The starting design is an 89-residue minibinder that lies edge to edge with its target, a bacterial MOFRL domain-containing protein.

Target sequence: MDVEIVGQGVGGRNQELMLSAVAGLAGLEGAAMVSFGTDGVDGPTDATGAIADGFTLQKARELGLDPSSYLENNDSYHFFKELENLVLTGPSGTNIMDITALIVF

Starting binder sequence: QSFDDLPVEPSPEGGARVLLVSPQPNPDADPEAPGDAPKPVRLELTLTPKRPGKKGETEEIFELTVTIFNADDEELHRQAVLIPVRKKQ

Modelled complex:
Amino acid sequence: MDVEIVGQGVGGRNQELMLSAVAGLAGLEGAAMVSFGTDGVDGPTDATGAIADGFTLQKARELGLDPSSYLENNDSYHFFKELENLVLTGPSGTNIMDITALIVF
Amino acid sequence: QSFDDLPVEPSPEGGARVLLVSPQPNPDADPEAPGDAPKPVRLELTLTPKRPGKKGETEEIFELTVTIFNADDEELHRQAVLIPVRKKQ
């Protein structure tokens, strides 16, 4: 018997990387992490990536969002959309690389 | 293709800095395209302080600008991403 999950979420590799990083960043002060593509597109979404920092997990919990559930459902797009942490640049027409950066302030 | 050796130039502005950059090949690039594809040789990242963040909090916003150049110092790509940051807990 073949059991398939119907209605999977949406996201891309940059958004999923950032979702997986949310817990590891929790409580860190003065730091942020971003991952995005230079083509302006990440998966079948209008976002090119996402941003997270040391407060992202706490803010998600305040909104009732569980990062692990969103990650299991491959729905990183809606997780970051609710947090207003999507990177939205529009398509660039150029496809060179993806960039992941850790920034300290 | 590997970008491990790409030079990355930090912002000359004070305070904030990029600690780690991991440029990665885009797996959606067409490997069968003719050899005309842009060849990046240098990556420049700068952080610029911006106005206070949305929602009226004490957040600062930085603009991360990524500029990618070819061997002739021609700009292949420029992109800006807004990074909201809290200064303290």

All structures and outcomes here are model predictions, and experiments might show something different.

The binder's second strand, from Arg17 to Gln24, pairs through backbone hydrogen bonds with the target strand running from Asp98 to Val104. Alongside it, binder Val66, Ile68, Val81 and Ile83 cover a hydrophobic surface that includes target Phe36, Ile96, Met97 and Ile103. At one end, binder Asn26 and Asp28 meet target Arg13; at the other, binder Ala16, Phe62 and Val85 gather around target Phe105.

## Mutant 1: D28F, P40I, V81I

Together, D28F, P40I and V81I are predicted to yield a much looser binder, and are discarded. Beforehand, binder Asp28 forms a salt bridge with target Arg13, Pro40 rests on target Ile96 and Met97, and Val81 on target Phe36 and Val87. The mutant cannot be placed reliably, so lost charge and added bulk both remain possible causes.

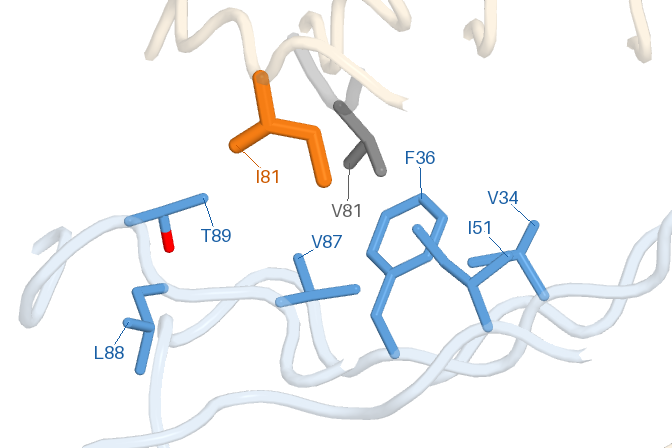
V81I overlaid on the earlier pose near target Phe36 and Val87, with the old side chain gray, the new one orange and target residues blue. Only one of the repeated predictions is pictured each time, with dashes for its possible hydrogen bonds; some don't hold up in repeat predictions, and the text doesn't count them.

## Mutant 2: E60Y

The E60Y variant is predicted to associate more readily and becomes the best design so far. Neither side chain at this fourth-strand position touches the target consistently, so the effect may be indirect. Elsewhere, binder Leu64 reaches target Phe36, Arg86 hydrogen-bonds to the backbone of target Asp53, and Asp28 no longer sits near the like charge of target Asp39.

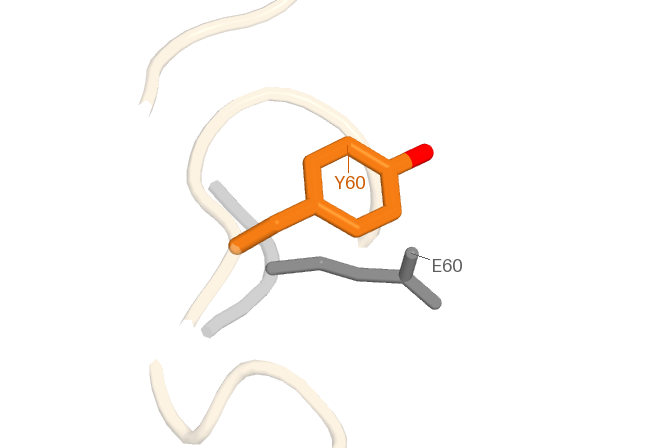
E60Y, with no target residue close enough to be drawn.

## Mutant 3: P40Y

I would call P40Y a large predicted loss, and it is dropped. The binder's loop proline lies against target Ile96 and Met97, whereas tyrosine leaves no trustworthy pose. Isoleucine here accompanied the same result, suggesting that the loop needs proline's compactness or rigidity.

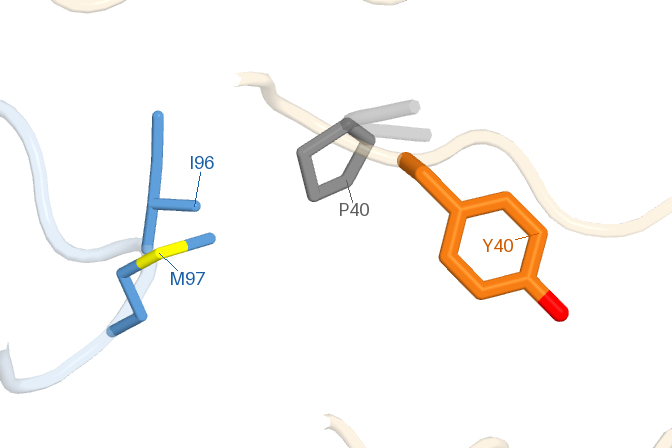
P40Y overlaid on the earlier pose beside target Ile96 and Met97.

## Mutant 4: L47R, I68Q

The computed binding call for L47R with I68Q is a loss, so neither is kept. Binder Leu47 covers target Ile103, but arginine finds no stable partner. Gln68 trades isoleucine's packing against target Ile96 and Met97 for a hydrogen bond to target Asn95. Both put polar groups on hydrophobic surface, which probably explains the cost.

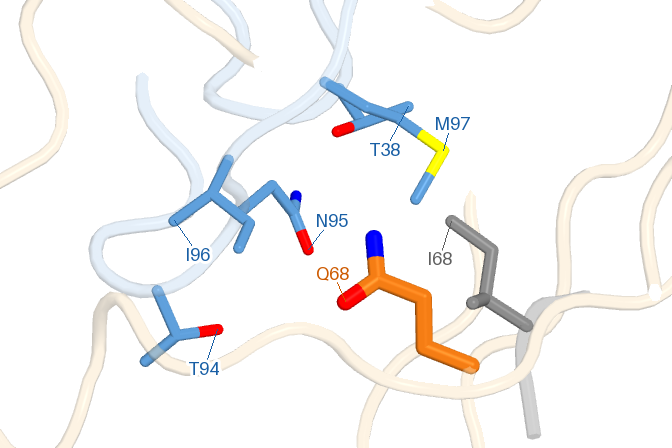
I68Q near target Asn95, Ile96 and Met97.

## Mutant 5: N26R

Taken on its own, N26R appears binding-neutral in the model and is not adopted. The binder's loop exchanges a hydrogen bond to target Asn95 for salt bridges with target Asp39 and Asp98 and some packing on Met97. The arginine also approaches target Arg13, so attraction and repulsion may cancel.

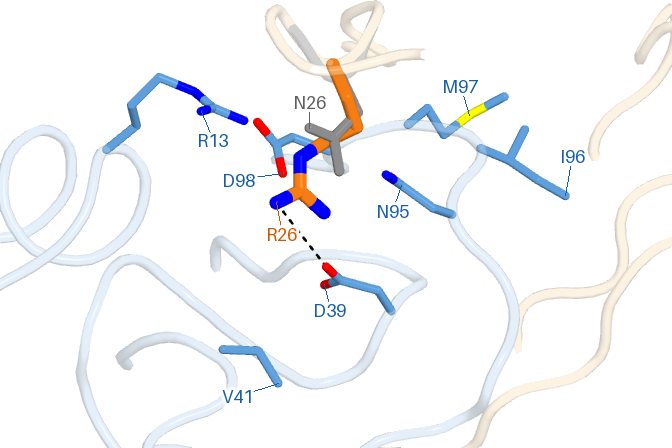
N26R among target Arg13, Asp39, Asn95 and Asp98.

## Mutant 6: K87R

K87R yields a binder predicted to be roughly equivalent to the best design so far, which stands. Both long, positive side chains lie against target Phe105, so this position in the binder's tail seems to accept either.

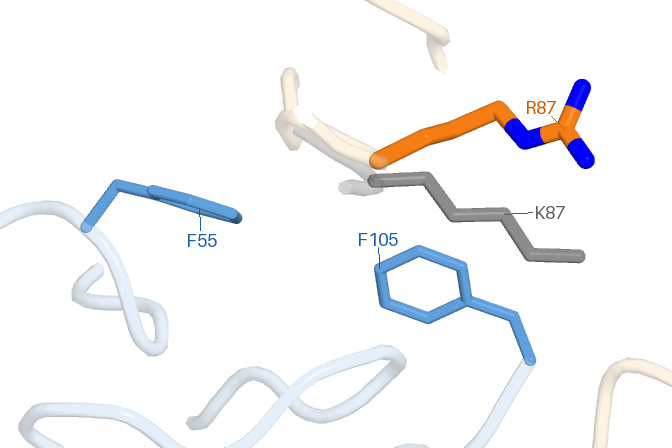
K87R near target Phe55 and Phe105.

## Mutant 7: L43V, F62W, Q79S

The variant combining L43V, F62W and Q79S is expected to associate less readily and is set aside. Binder positions 43 and 62 retain their contacts with target Met97 and Phe105, respectively. Gln79, however, lies against target Phe36 and Thr38 and hydrogen-bonds to the Gly37 backbone, while serine only grazes Phe36. That shortening is a plausible cause, though it is not isolated.

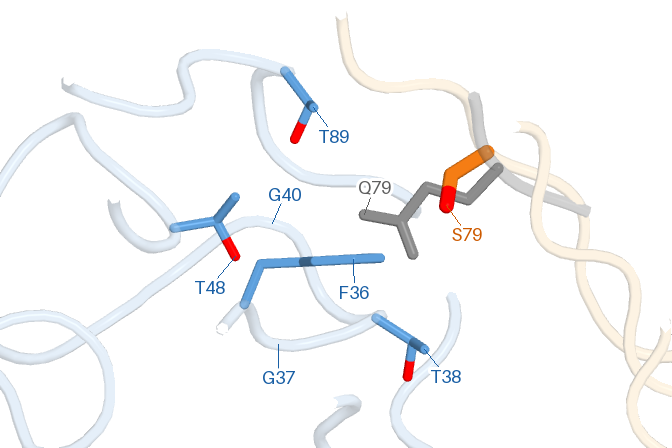
Q79S beside target Phe36, Gly37 and Thr38.

## Mutant 8: P27E, V85I, R86K

I would count P27E, V85I and R86K as a heavy predicted loss, and none is retained. Binder Glu27 gains a salt bridge with target Arg13, and Ile85, like valine, touches target Phe105. Lys86 stays on target Phe55 but lacks arginine's hydrogen bond to the backbone of target Asp53, and binder Leu64 leaves target Phe36. These modest changes do not readily explain so large an effect.

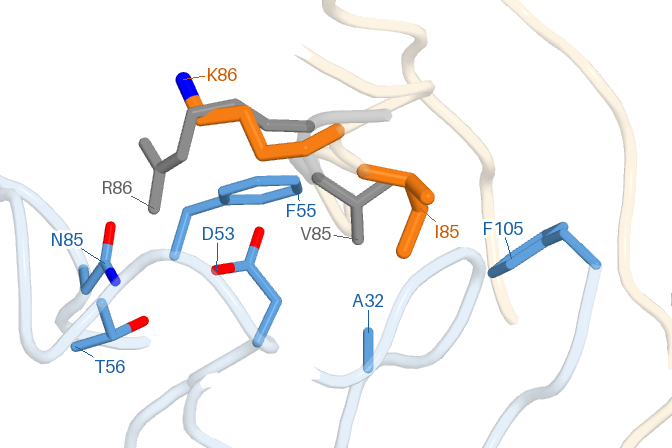
R86K and V85I near target Asp53, Phe55 and Phe105.

## Mutant 9: L43Y, Q79Y, R86E

For L43Y, Q79Y and R86E, the predicted call is a large loss, and the set is rejected. The original binder residues contact target Met97, Phe36 and Phe55, respectively; the mutant has no dependable pose. The tyrosines may crowd the interface, or Glu86 may be repelled by target Asp53.

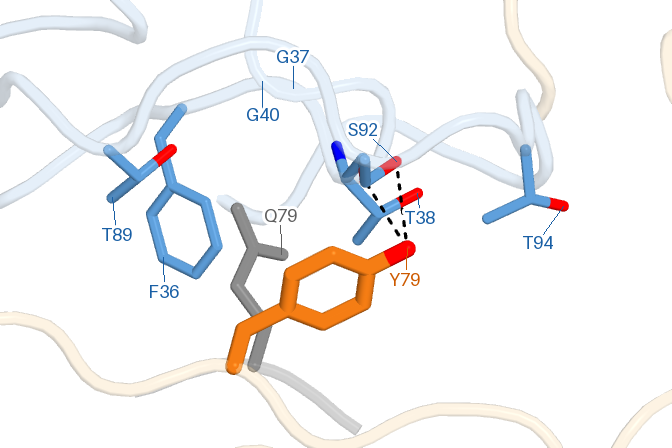
Q79Y near target Phe36, Gly37 and Thr38.

## Mutant 10: L19I, H77G, L82E

Taken together, L19I, H77G and L82E appear strongly to disfavor binding in the model and are not carried forward. Binder Ile19 preserves leucine's contacts with target Leu102 and Val104, and Glu82 loses only a marginal contact with target Ile51. Glycine removes most of His77's packing against target Thr38, Thr94 and Ile96, and may also weaken the binder's fifth strand, making it the likeliest contributor.

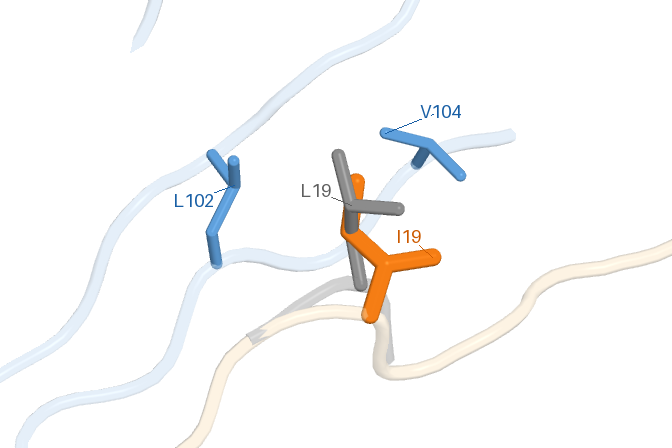
L19I beside target Leu102 and Val104.

## Mutant 11: P10I, L19E, P23I

P10I, L19E and P23I yield a binder predicted to be tighter, and all enter the best design so far. Binder position 10 makes no lasting target contact before or after. Glu19 keeps its backbone bond to target Leu102 but gives up packing on Val104. Ile23 settles onto target Met97, which proline only brushes, and binder Val21 gains a backbone bond to target Thr100. Removing a proline may regularize the pairing strand, although the credit cannot be divided.

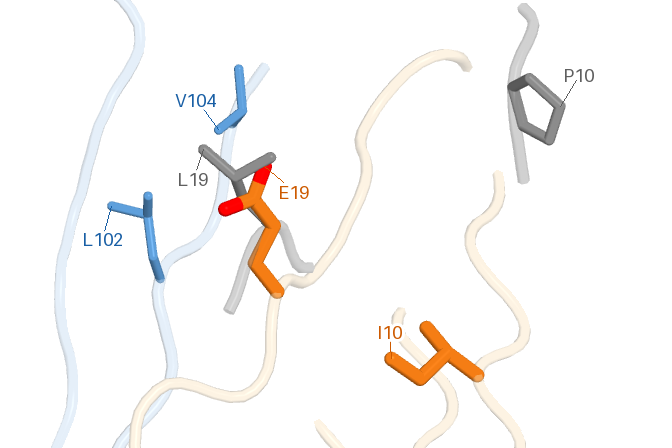
L19E and P10I, with target Leu102 and Val104.

## Mutant 12: N26D, G53L

With N26D and G53L, the binder is predicted to associate far more readily, and both are carried forward. Binder Asp26 turns a hydrogen bond with target Arg13 into a salt bridge and keeps its backbone bond to target Ile96, though it lies near target Asp39 and Asp98. Leu53 reaches target Phe105, which glycine does not, and binder Tyr60 joins it as Val85 shifts to target Gly30 and Ala31. Since position 26 faces mixed charges, the new hydrophobic cover may matter as much as the salt bridge.

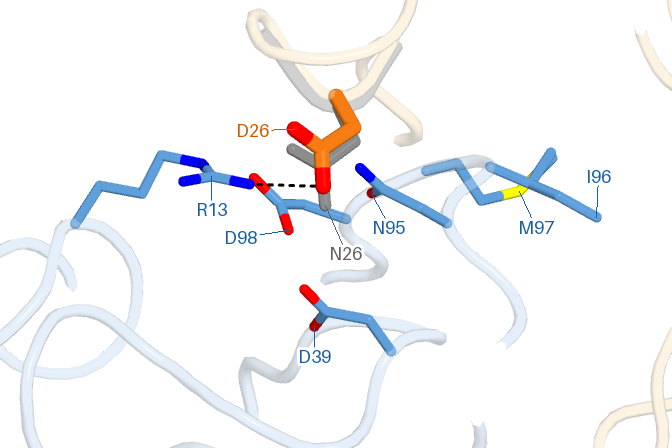
N26D among target Arg13, Asp39, Ile96 and Asp98.

## Mutant 13: A80S, K87A

I would call A80S with K87A a predicted loss, and both are dropped. Binder position 80 only skims target Thr89 either way. Alanine loses Lys87's packing on target Phe105 and the hydrogen bond to its backbone. The pose shifts, breaking the backbone bond between binder Arg17 and target Val104. Given that arginine was tolerated at 87, a long positive side chain may anchor this end.

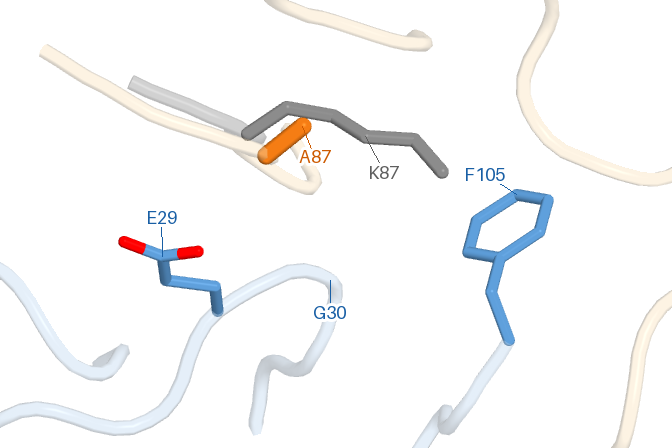
K87A near target Glu29, Gly30 and Phe105.

## Mutant 14: G15L, R17L

The modelled call for G15L with R17L is a large loss, so neither is adopted. Binder Leu15, like glycine, scarcely reaches target Phe105. Leu17 keeps the backbone bond to target Val104 but loses arginine's packing there, and binder Lys87 loses its hydrogen bond to target Phe105. The loop may need glycine's flexibility, but the contacts leave the size of the loss unexplained.

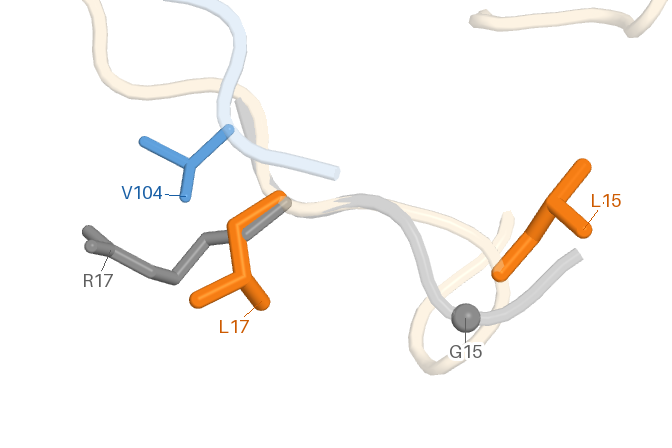
R17L and G15L, with target Val104.

## Mutant 15: A16V

Taken on its own, A16V is predicted to disfavor binding strongly and is discarded. Valine still touches target Phe105, but binder Leu53 loses that ring, and Val85 moves back to it from target Gly30 and Ala31. The branched side chain seems too large for this close-packed cluster.

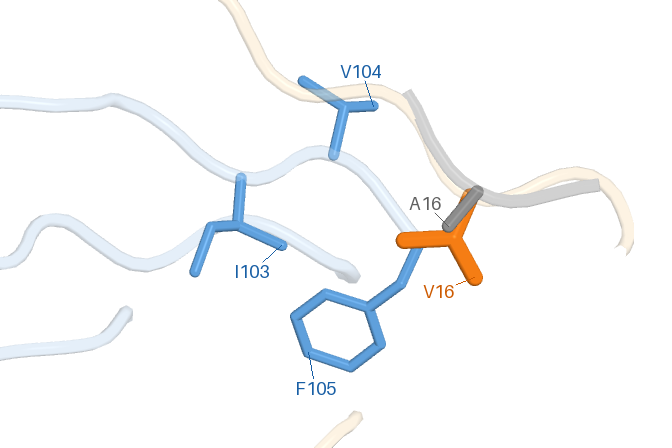
A16V beside target Ile103, Val104 and Phe105.

## Mutant 16: L6I, E19I, I83R

L6I, E19I and I83R are predicted to yield a much looser binder and are not kept. Binder Ile6 loses a faint contact with target Met97, while Ile19 adds packing on target Leu102. Arg83 abandons isoleucine's contacts with target Val34 and Ile103 and reaches the backbone of target Glu84 and Leu86. Binder Leu53 again leaves target Phe105. The new hydrogen bonds probably cannot repay the lost hydrophobic packing.

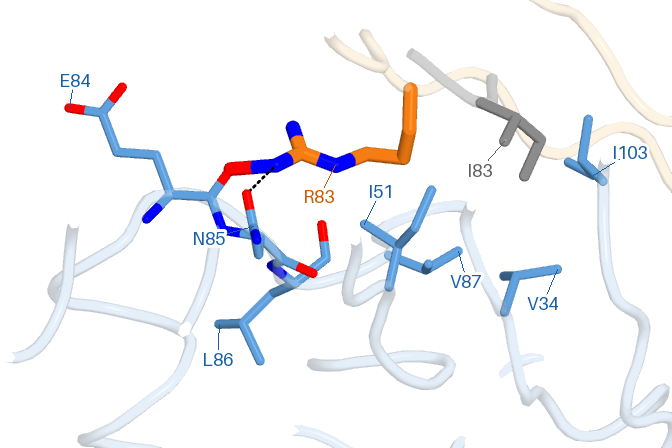
I83R among target Val34, Ile51, Glu84, Leu86 and Ile103.

## What the target favors

The best design overall is mutant 12, carrying P10I, L19E, P23I, N26D, G53L and E60Y. It has a confidently modelled interface and is predicted to bind far better than the starting design.

Final binder sequence: QSFDDLPVEISPEGGARVELVSIQPDPDADPEAPGDAPKPVRLELTLTPKRPLKKGETEYIFELTVTIFNADDEELHRQAVLIPVRKKQ

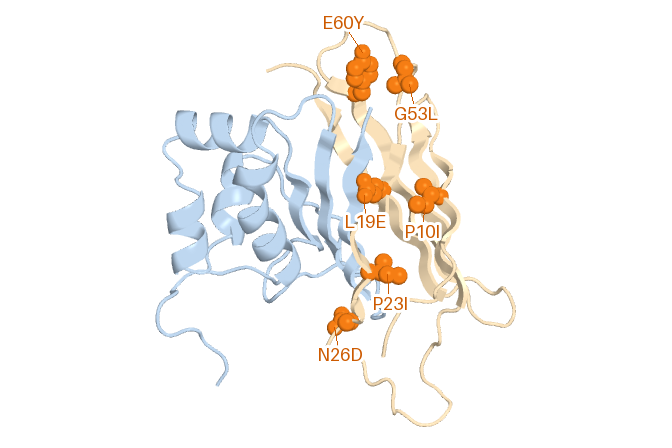
The final complex, with the target pale blue, the binder pale orange and side chains that differ from the start as orange spheres.

The predictions favor a regular binder strand from 17 to 24, paired with target Asp98 to Val104, beside hydrophobic residues at binder positions 23, 47, 66, 68, 81 and 83. Around target Phe105, they favor small Ala16, hydrophobic or aromatic side chains at 53, 60 and 62, and a long positive residue at 87. Binder Asp26 appears to suit target Arg13, while Pro40, His77, Gln79 and Arg86 seem best preserved.

The predictions disfavor enlarging binder positions 16 or 40, trimming 77, 79 or 87, and placing polar groups at 47, 68 or 83, although only the first two positions show their cost through single substitutions. Throughout, an added salt bridge or hydrogen bond appears to be a poor exchange for close hydrophobic packing.